Antibody Fv recognition of a HigA2-like protein

The target was a HigA2-like helix-turn-helix domain-containing protein from Cyanobacteriota.

Target sequence: MNLLQDLRVSGLPVLEQSTLDLEIAELESLRIRTELMLALRLYIQERHWTLDEAAQAFRQSSPRMQNLINGEISRFSVEDLIQLLTKAGLTVQMSVQT

Starting Fv, numbered sequentially along each chain: VH: QVQLQQSGPRLVRPSQTLSLTCAISGDSITTTYAEWSWIRQSPSRGLEWLGRTYYSSKYSNKYAVSVESRITVNPDTSRNQFTLQLNSVTPEDTALYYCARWIDLPGGEPGFDYWGQGTLVTVSS VL: QSALTQPASVSGSPGQSITISCTGTSSDIGDNDNVHWYQQHPDKAPKVLLYEVSKRLSGVSSRFSGSKSGNTASLTISGLQAEDQADYHCQSLDDSLLYVFGGGTKLTVL

This is the structural model for those sequences.
Amino acid sequence: MNLLQDLRVSGLPVLEQSTLDLEIAELESLRIRTELMLALRLYIQERHWTLDEAAQAFRQSSPRMQNLINGEISRFSVEDLIQLLTKAGLTVQMSVQT
Amino acid sequence: QVQLQQSGPRLVRPSQTLSLTCAISGDSITTTYAEWSWIRQSPSRGLEWLGRTYYSSKYSNKYAVSVESRITVNPDTSRNQFTLQLNSVTPEDTALYYCARWIDLPGGEPGFDYWGQGTLVTVSS
Amino acid sequence: QSALTQPASVSGSPGQSITISCTGTSSDIGDNDNVHWYQQHPDKAPKVLLYEVSKRLSGVSSRFSGSKSGNTASLTISGLQAEDQADYHCQSLDDSLLYVFGGGTKLTVL
């Protein structure tokens, strides 16, 4: 189902369309961060690392690493997650679907 | 609101053990989002991190290399406090001692955000 | 021993900009974004000012900014004011996940 239905039929305010655009952008950001965080958590899981071993590998404090392992997505920007993946020797590739 | 209240003696003789206590209110020593540290300050060395305790299913400790042979940080879950023990002190251990929380809250800002009031400890005969 | 080097003192006049440096190794500063800055007024405990090189704690004036180049982190205070007179400390998380502080910098506002 496409939620991007035409809202011009009702004469809706520009502000209402702008708010919808921002919400869609935030959902895309959340999706991307979720994928990057899952990759990091799987990377840790595959190595059977303890919290301390993961903290050492990523050079992060124990509380910061605990937030990552717990999936505290609001604590991490896309840039934060890319930086952590890079420390793990992983390369991020992104594509835009048409 | 988080408060760290320090207690302990202000004068210690050389070769004795320095013991300080930090009581925590407004937070739990077992929170996984915080570490609990001892930091000291002197005019000649500035701020010097000594060690910390951290809880995640069990306590784990880390200590600065400069004191690791003499230091113990003891958490006490039942009293919601932690202690510093620094053995075999010399006059070079004279400093203002702080306890402090290192925090990384969800949506928060990491750092040593809450500090005790400080205890000036003099090591002298 | 401290792995982070700061100048012992800096001074400036009201309205000027000043910069305080914090130099370490590649493991302490160069490859590490866990660099934090603290402001400490006389007889007070330090307060977090910046975290992760350049991020300001909520409520901290935009006059305070941070950057890193090579093995040196920098704190810049623009539009210097009398209340900025304080000690400033940098702090990082080293290879062994031990916290390390710089020696501290006394800022005098002339």
């Amino acid at each position: 189902m496409n939620l991007l239905q035409d809202l011009r039929v009702s004469g809706l305010p520009v502000l209402e369309q702008s708010t919808l655009d921002l919400e869609i952008a935030e959902l895309e950001s959340l999706r991307i961060r979720t994928e990057l965080m899952l990759a990091l958590r799987l990377y840790i899981q595959e190595r059977h690392w303890t919290l301390d071993e993961a903290a050492q590998a990523f050079r992060q404090s124990s509380p910061r690493m605990q937030n990552l392992i717990n999936g505290e997505i609001s604590r991490f920007s896309v840039e934060d997650l890319i930086q952590l993946l890079t420390k793990a020797g992983l390369t991020v590739q992104m594509s835009v679907q048409t | 609101q988080v408060q760290l209240q320090q207690s302990g003696p202000r004068l210690v003789r050389p070769s004795q053990t320095l013991s300080l206590t930090c009581a925590i209110s407004g937070d739990s020593i077992t929170t996984t989002y915080a570490e609990w540290s001892w930091i000291r300050q002197s005019p000649s060395r500035g701020l010097e991190w000594l060690g910390r305790t951290y809880y995640s299913s069990k306590y784990s400790n880390k200590y600065a290399v400069s004191v690791e042979s003499r230091i113990t940080v003891n958490p006490d879950t039942s009293r919601n406090q932690f202690t510093l023990q620094l053995n075999s002190v010399t006059p070079e251990d004279t400093a203002l001692y702080y306890c402090a929380r290192w925090i990384d809250l969800p949506g928060g800002e990491p750092g040593f955000d809450y500090w005790g009031q400080g205890t000036l400890v003099t090591v002298s005969s | 021993q401290s792995a982070l080097t700061q100048p012992a003192s800096v001074s400036g006049s009201p309205g000027q900009s000043i910069t305080i440096s914090c130099t370490g190794t590649s493991s302490d500063i160069g490859d590490n974004d866990n660099v934090h800055w603290y402001q400490q007024h006389p007889d007070k405990a330090p307060k977090v000012l910046l975290y992760e090189v350049s991020k300001r704690l909520s409520g901290v004036s935009s006059r305070f900014s941070g950057s890193k180049s090579g093995n040196t982190a920098s704190l810049t205070i623009s539009g210097l004011q009398a209340e900025d007179q304080a000690d400033y400390h940098c702090q990082s998380l080293d290879d062994s996940l031990l916290y390390v502080f710089g020696g501290g910098t006394k800022l005098t506002v002339l």

All structures and binding effects described here were computed rather than measured.

When VH Tyr33 to Lys, Pro106 to Asp, Gly107 to Asp and Gly108 to Trp were introduced into the starting design, the initial reference, predicted binding declined sharply. VH Tyr33 had rested against target Asn67 and hydrogen-bonded to Glu72, while VH Pro106 and the Gly108 backbone had held target Arg75. The mutant could not be placed reliably, so putting acids near that arginine was apparently not enough.

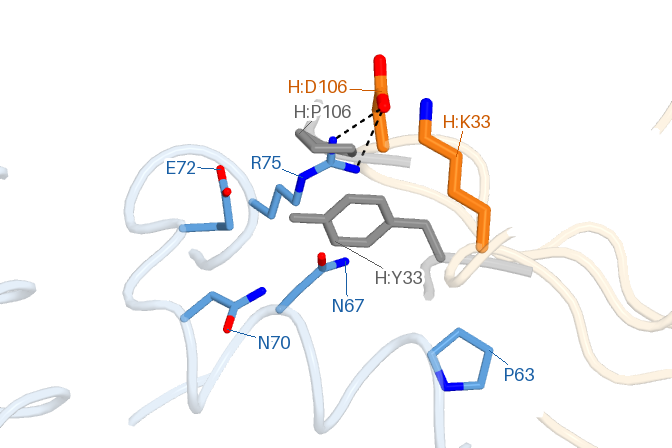
VH Tyr33 to Lys and Pro106 to Asp near target Asn67, Glu72 and Arg75, with old side chains gray, new ones orange and target residues blue. Only one of the repeated predictions is pictured each time, with dashes for its possible hydrogen bonds; the text counts only contacts that most of the models share.

Benchmarked against the reference, the mutant with VH Leu105 to Pro, Pro106 to Thr and Gly107 to Pro plus VL Asn34 to Phe ranked lower for predicted binding. VH Thr106 still met target Arg75, but the backbone hydrogen bond from VH position 105 disappeared, perhaps because the relocated prolines reshaped the loop. VL Phe34 traded a bond to the target Arg59 backbone for packing against Gln60.

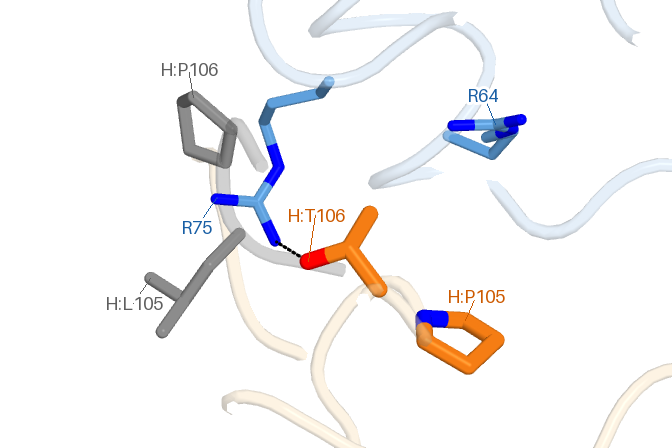
VH Pro106 to Thr and Leu105 to Pro near target Arg64 and Arg75.

Predicted affinity for the mutant with VH Ser60, Leu105 and Pro106 each to Glu and VL Ser96 to Phe stayed about the same. VH Glu105 only grazed target Arg75, and VH Glu106 lay against target Ser74. Gains elsewhere, including a salt bridge from VH Lys62 to target Asp52, may have balanced the lost hydrogen bond from VH Ser56 to target Gln66. The reference was kept.

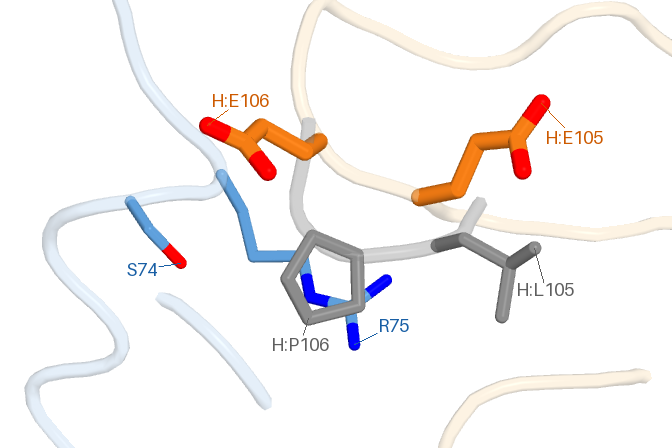
VH Pro106 to Glu and Leu105 to Glu near target Ser74 and Arg75.

The mutant with VH Tyr33 to Val, Tyr54 to Asn and Gly108 to Asp plus VL Leu93 to Lys was predicted to engage the target far less strongly than the reference did. No dependable complex emerged. VH Tyr54 had covered target Leu51, Ser62 and Pro63, and VL Leu93 had lain against target Gln60 and Ser61, packing that polar side chains would probably reproduce poorly.

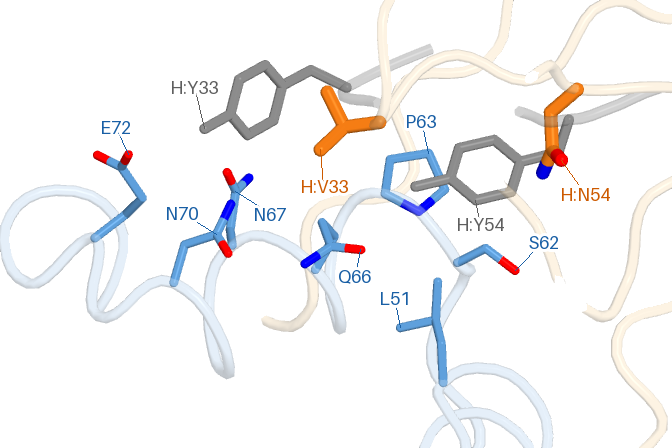
VH Tyr33 to Val and Tyr54 to Asn near target Leu51, Pro63 and Asn67.

If VH Leu105 to Met was combined with VL Asp28 to Asn, Asn34 to Phe and Leu98 to Val, binding was expected to be better, and this mutant became the reference. VH Met105 and VL Phe34 exchanged their predecessors' hydrogen bonds for glancing contacts, and VL Val98 stayed off the target. VL Asn28 brushed target Arg59, which gained a hydrogen bond from the VL Ser26 backbone. These contacts did not clearly explain the improvement.

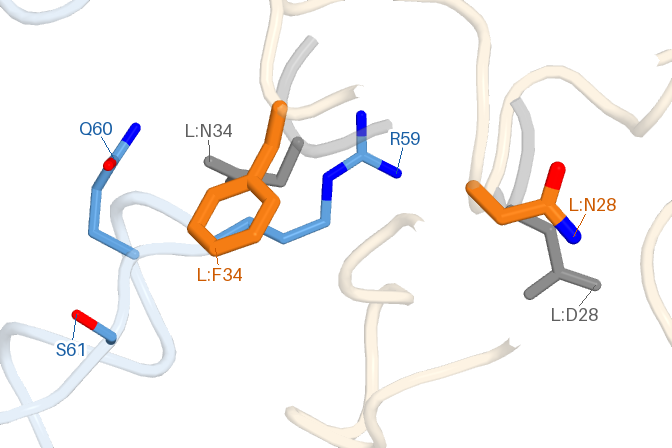
VL Asn34 to Phe and Asp28 to Asn near target Arg59, Gln60 and Ser61.

When VH Thr31 to Ser and Tyr59 to Trp were introduced with VL Asn32 to Asp and Val35 to Leu, predicted binding held steady and the reference stood. Of these positions only VL 32 touched the target, exchanging packing and a hydrogen bond at target Arg59 for salt bridges with Arg59 and Lys87. VL Asp33, however, now approached target Asp80, and that repulsion may have offset the benefit.

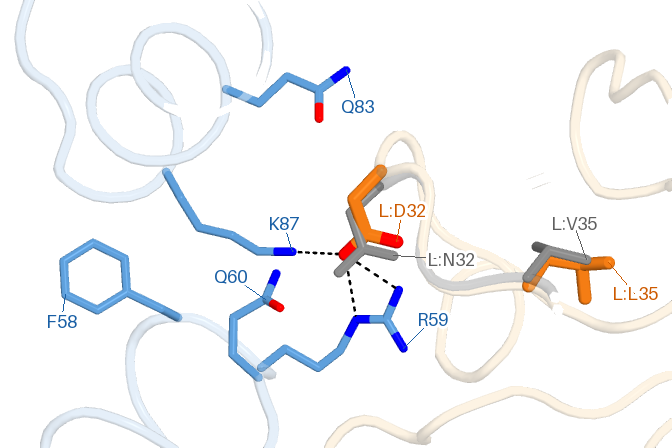
VL Asn32 to Asp and Val35 to Leu with target Arg59 and Lys87.

Benchmarked against the reference, the mutant with VH Gly107 to Pro and VL Asn32 to Asp, Asp95 to Leu and Leu97 to Ala ranked about equally for predicted binding and was not kept. The smaller VL Ala97 still reached target Ala55 and Gln56. Salt bridges from VL Asp95 to target Arg59 and from VH Asp104 to target Arg75 were lost, but new VH contacts with target Gln66, Asn67 and Arg75 possibly compensated.

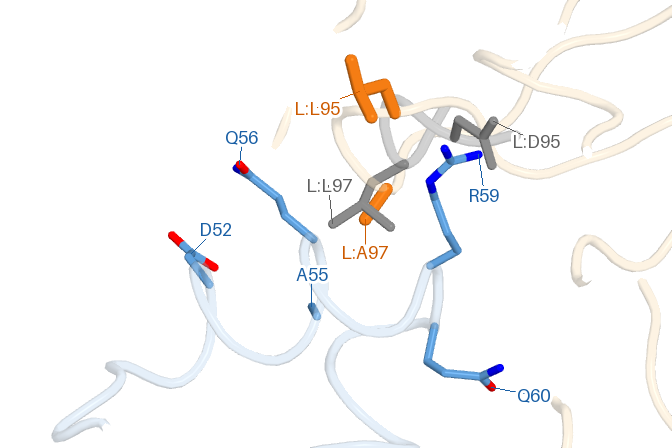
VL Leu97 to Ala and Asp95 to Leu near target Ala55, Gln56 and Arg59.

Predicted affinity for the mutant with VH Ser56 to Ile and Gly107 to Ala plus VL Asn32 to Ser and Phe34 to Arg went down steeply, leaving no credible binding geometry. Isoleucine lacked the hydroxyl with which VH Ser56 had bonded to target Gln66. An arginine at VL 34 might also have been repelled by target Arg59, which the phenylalanine had skimmed.

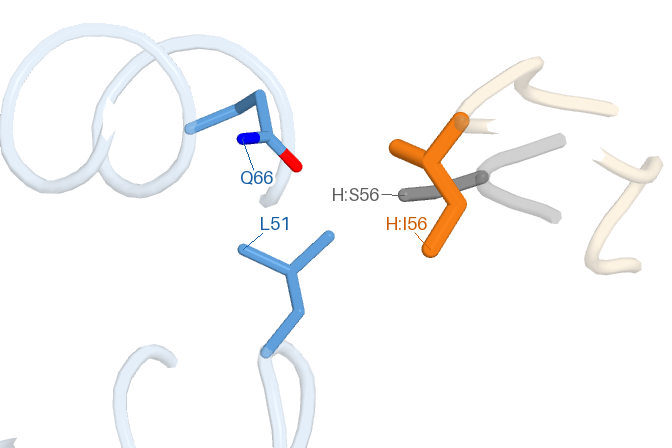
VH Ser56 to Ile near target Leu51 and Gln66.

The mutant with VH Tyr54 to Gly, Pro106 to Leu and Gly108 to Ile plus VL Ser96 to Asn was modelled as engaging the target much less strongly than the reference did, with no settled orientation. Glycine removed the VH ring that had covered target Leu51 and Pro63. A branched side chain at VH 108 may also have obstructed the backbone's approach to target Arg75.

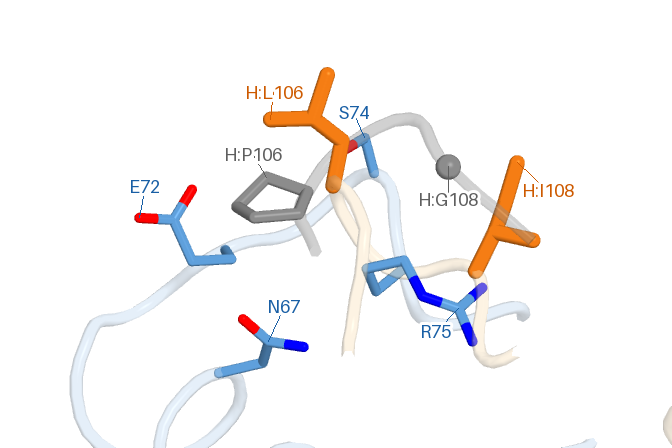
VH Pro106 to Leu and Gly108 to Ile near target Glu72 and Arg75.

If VH Glu35 to Gly and Arg52 to Ser were made alongside VL Asp31 to Glu and Asp33 to Ser, binding was expected to be far poorer. VH Gly35 retained little of the packing against target Pro63. The serines lost the hydrogen bonds from VH Arg52 to target Ser62 and from VL Asp33 to target Gln83. New contacts, including VH Trp102 against target Pro63, apparently could not make up the difference.

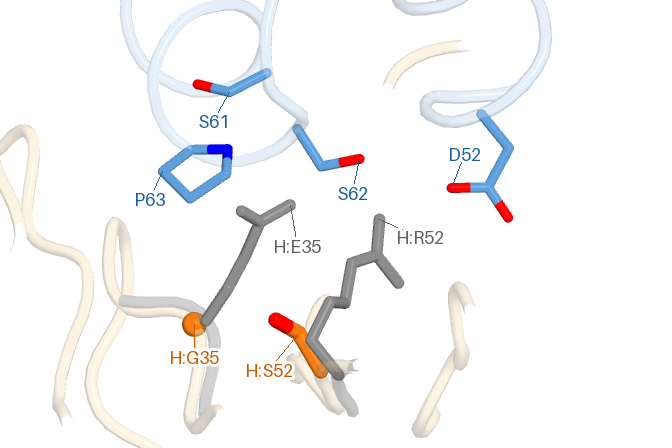
VH Glu35 to Gly and Arg52 to Ser near target Ser62 and Pro63.

When VH Asp104 to Ile and Gly108 to Tyr were introduced with VL Asp33 to Ser and Glu52 to Lys, predicted binding declined greatly and the complex became uncertain. VH Asp104 had hydrogen-bonded to target Asn67 and paired with Arg75, while VL Glu52 had formed salt bridges with target Arg64 and Arg75. Removing one charge and reversing the other probably left this basic patch poorly matched.

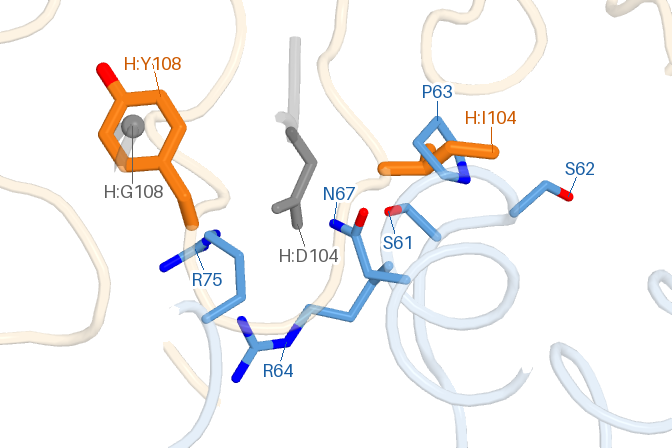
VH Asp104 to Ile and Gly108 to Tyr near target Arg64, Asn67 and Arg75.

Benchmarked against the reference, the mutant with VH Thr31 to Ser and Ile103 to Thr plus VL Asp33 to Tyr and Leu57 to Ala ranked higher for predicted binding and became the new reference. Among the replacements only VL Tyr33 reached the target, brushing Arg59 where the aspartate had bonded to Gln83. Elsewhere, VH Tyr33 gained packing against target Gln66 and a hydrogen bond to Asn70, and VL Phe34 settled against target Arg64, although VH Arg52 and Ser56 lost their hydrogen bonds. The benefit therefore seemed indirect.

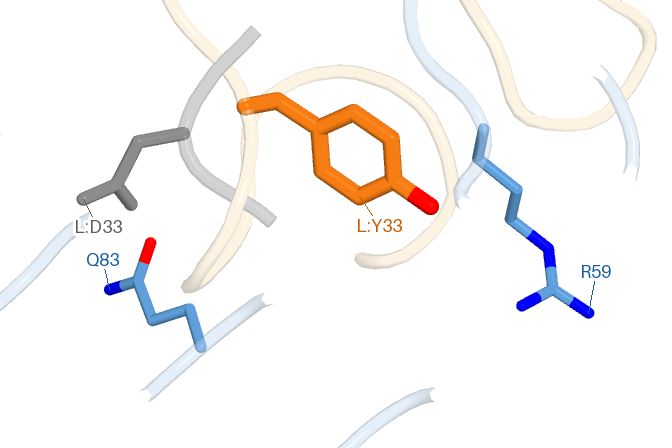
VL Asp33 to Tyr near target Arg59 and Gln83.

Predicted affinity for the mutant with VH Glu35 to Phe, Ser56 to Leu and Gly108 to Glu plus VL Asp95 to Gln fell far, and no trustworthy arrangement was found. Neutral glutamine could not preserve the salt bridge from VL Asp95 to target Arg59. Since an earlier mutant had tolerated that loss, crowding by the larger VH side chains near target Pro63, Leu51 or Arg75 seemed the likelier cause.

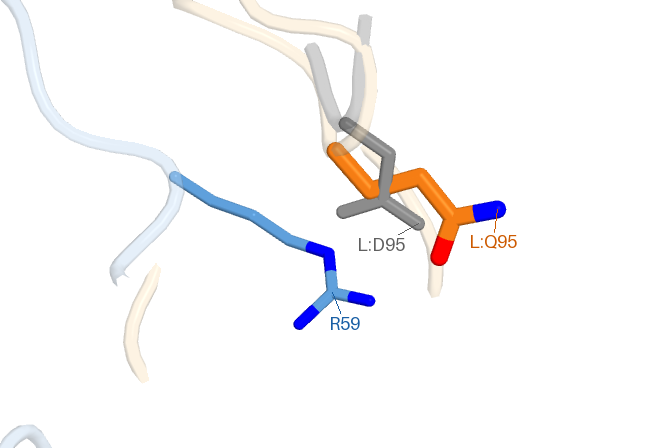
VL Asp95 to Gln near target Arg59.

The mutant with VH Arg52 to Lys, Tyr54 to Met, Trp102 to Pro and Pro110 to Leu was predicted to engage the target far more weakly than the reference did, without a well-defined complex. VH Arg52 and Trp102 had made only light contact, whereas VH Tyr54 had covered target Pro63 and VH Pro110 had supported target Arg75. Lost aromatic packing and an altered loop shape were both plausible causes.

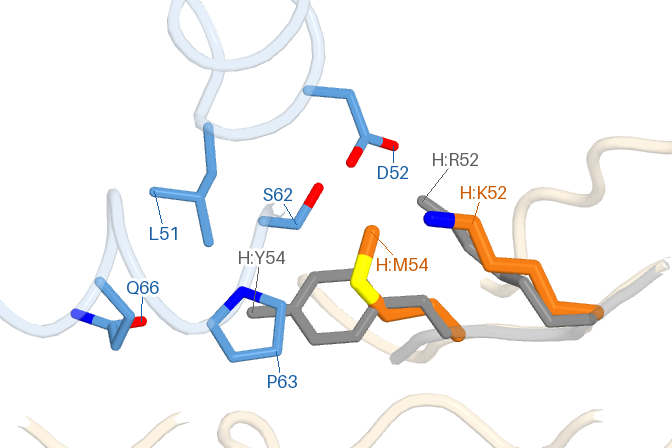
VH Tyr54 to Met and Arg52 to Lys near target Leu51, Asp52, Ser62 and Pro63.

If VH Glu35 to Thr, Tyr54 to Phe and Ser56 to Ile were made with VL Leu93 to Val, binding was expected to be much poorer, and the mutant's placement was unreliable. VH Phe54 kept the ring without its hydroxyl, while the shorter VH Thr35 and VL Val93 may have loosened packing against target Pro63 and against Gln60 and Ser61, respectively. No single replacement could be blamed.

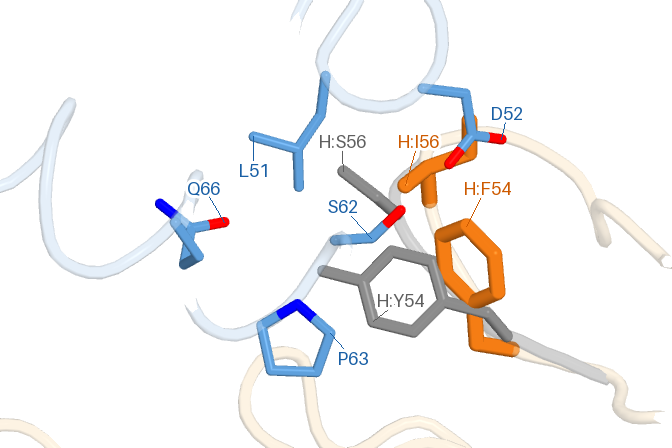
VH Tyr54 to Phe and Ser56 to Ile near target Leu51, Pro63 and Gln66.

The best design overall carried VH Thr31 to Ser, Ile103 to Thr and Leu105 to Met, with VL Asp28 to Asn, Asp33 to Tyr, Asn34 to Phe, Leu57 to Ala and Leu98 to Val. Its interface was confidently modelled, and its predicted binding was far better than at the start.

Final Fv: VH: QVQLQQSGPRLVRPSQTLSLTCAISGDSITSTYAEWSWIRQSPSRGLEWLGRTYYSSKYSNKYAVSVESRITVNPDTSRNQFTLQLNSVTPEDTALYYCARWTDMPGGEPGFDYWGQGTLVTVSS VL: QSALTQPASVSGSPGQSITISCTGTSSNIGDNYFVHWYQQHPDKAPKVLLYEVSKRASGVSSRFSGSKSGNTASLTISGLQAEDQADYHCQSLDDSLVYVFGGGTKLTVL

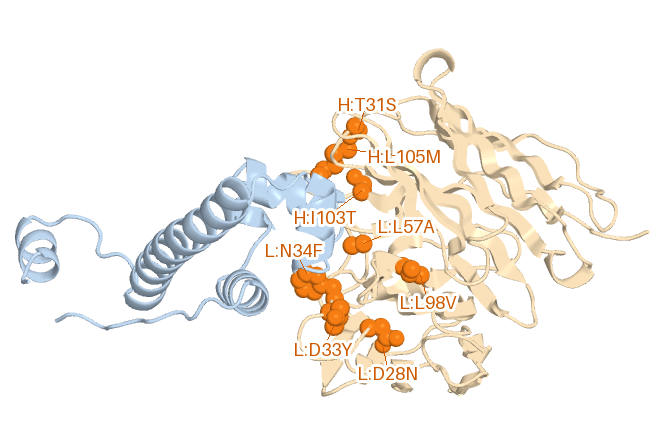
The final complex, with the target pale blue, the binder pale orange and side chains differing from the start as orange spheres.

The predictions favored a binder that met the target's arginines with well-placed acids: VH Asp104 at target Arg75, VL Glu52 at target Arg64 and Arg75, and, less critically, VL Asp95 at target Arg59. They also favored tyrosines at VH 33, against target Gln66, Asn67 and Asn70, and at VH 54, over target Leu51, Ser62 and Pro63. Packing was completed by VH Glu35 against target Pro63, VL Phe34 against target Arg64, and VL Leu93 and the more tolerant Leu97 around target Gln60.

Improvement came with replacements around this core. Every mutant altering VH Tyr33, Glu35 or Tyr54 or VL Leu93, enlarging VH Gly108 or making VH Ser56 hydrophobic was predicted to bind far worse, as were those adding positive charge near the target's arginines. Because replacements always came in groups, these were patterns to avoid rather than proven effects of single residues.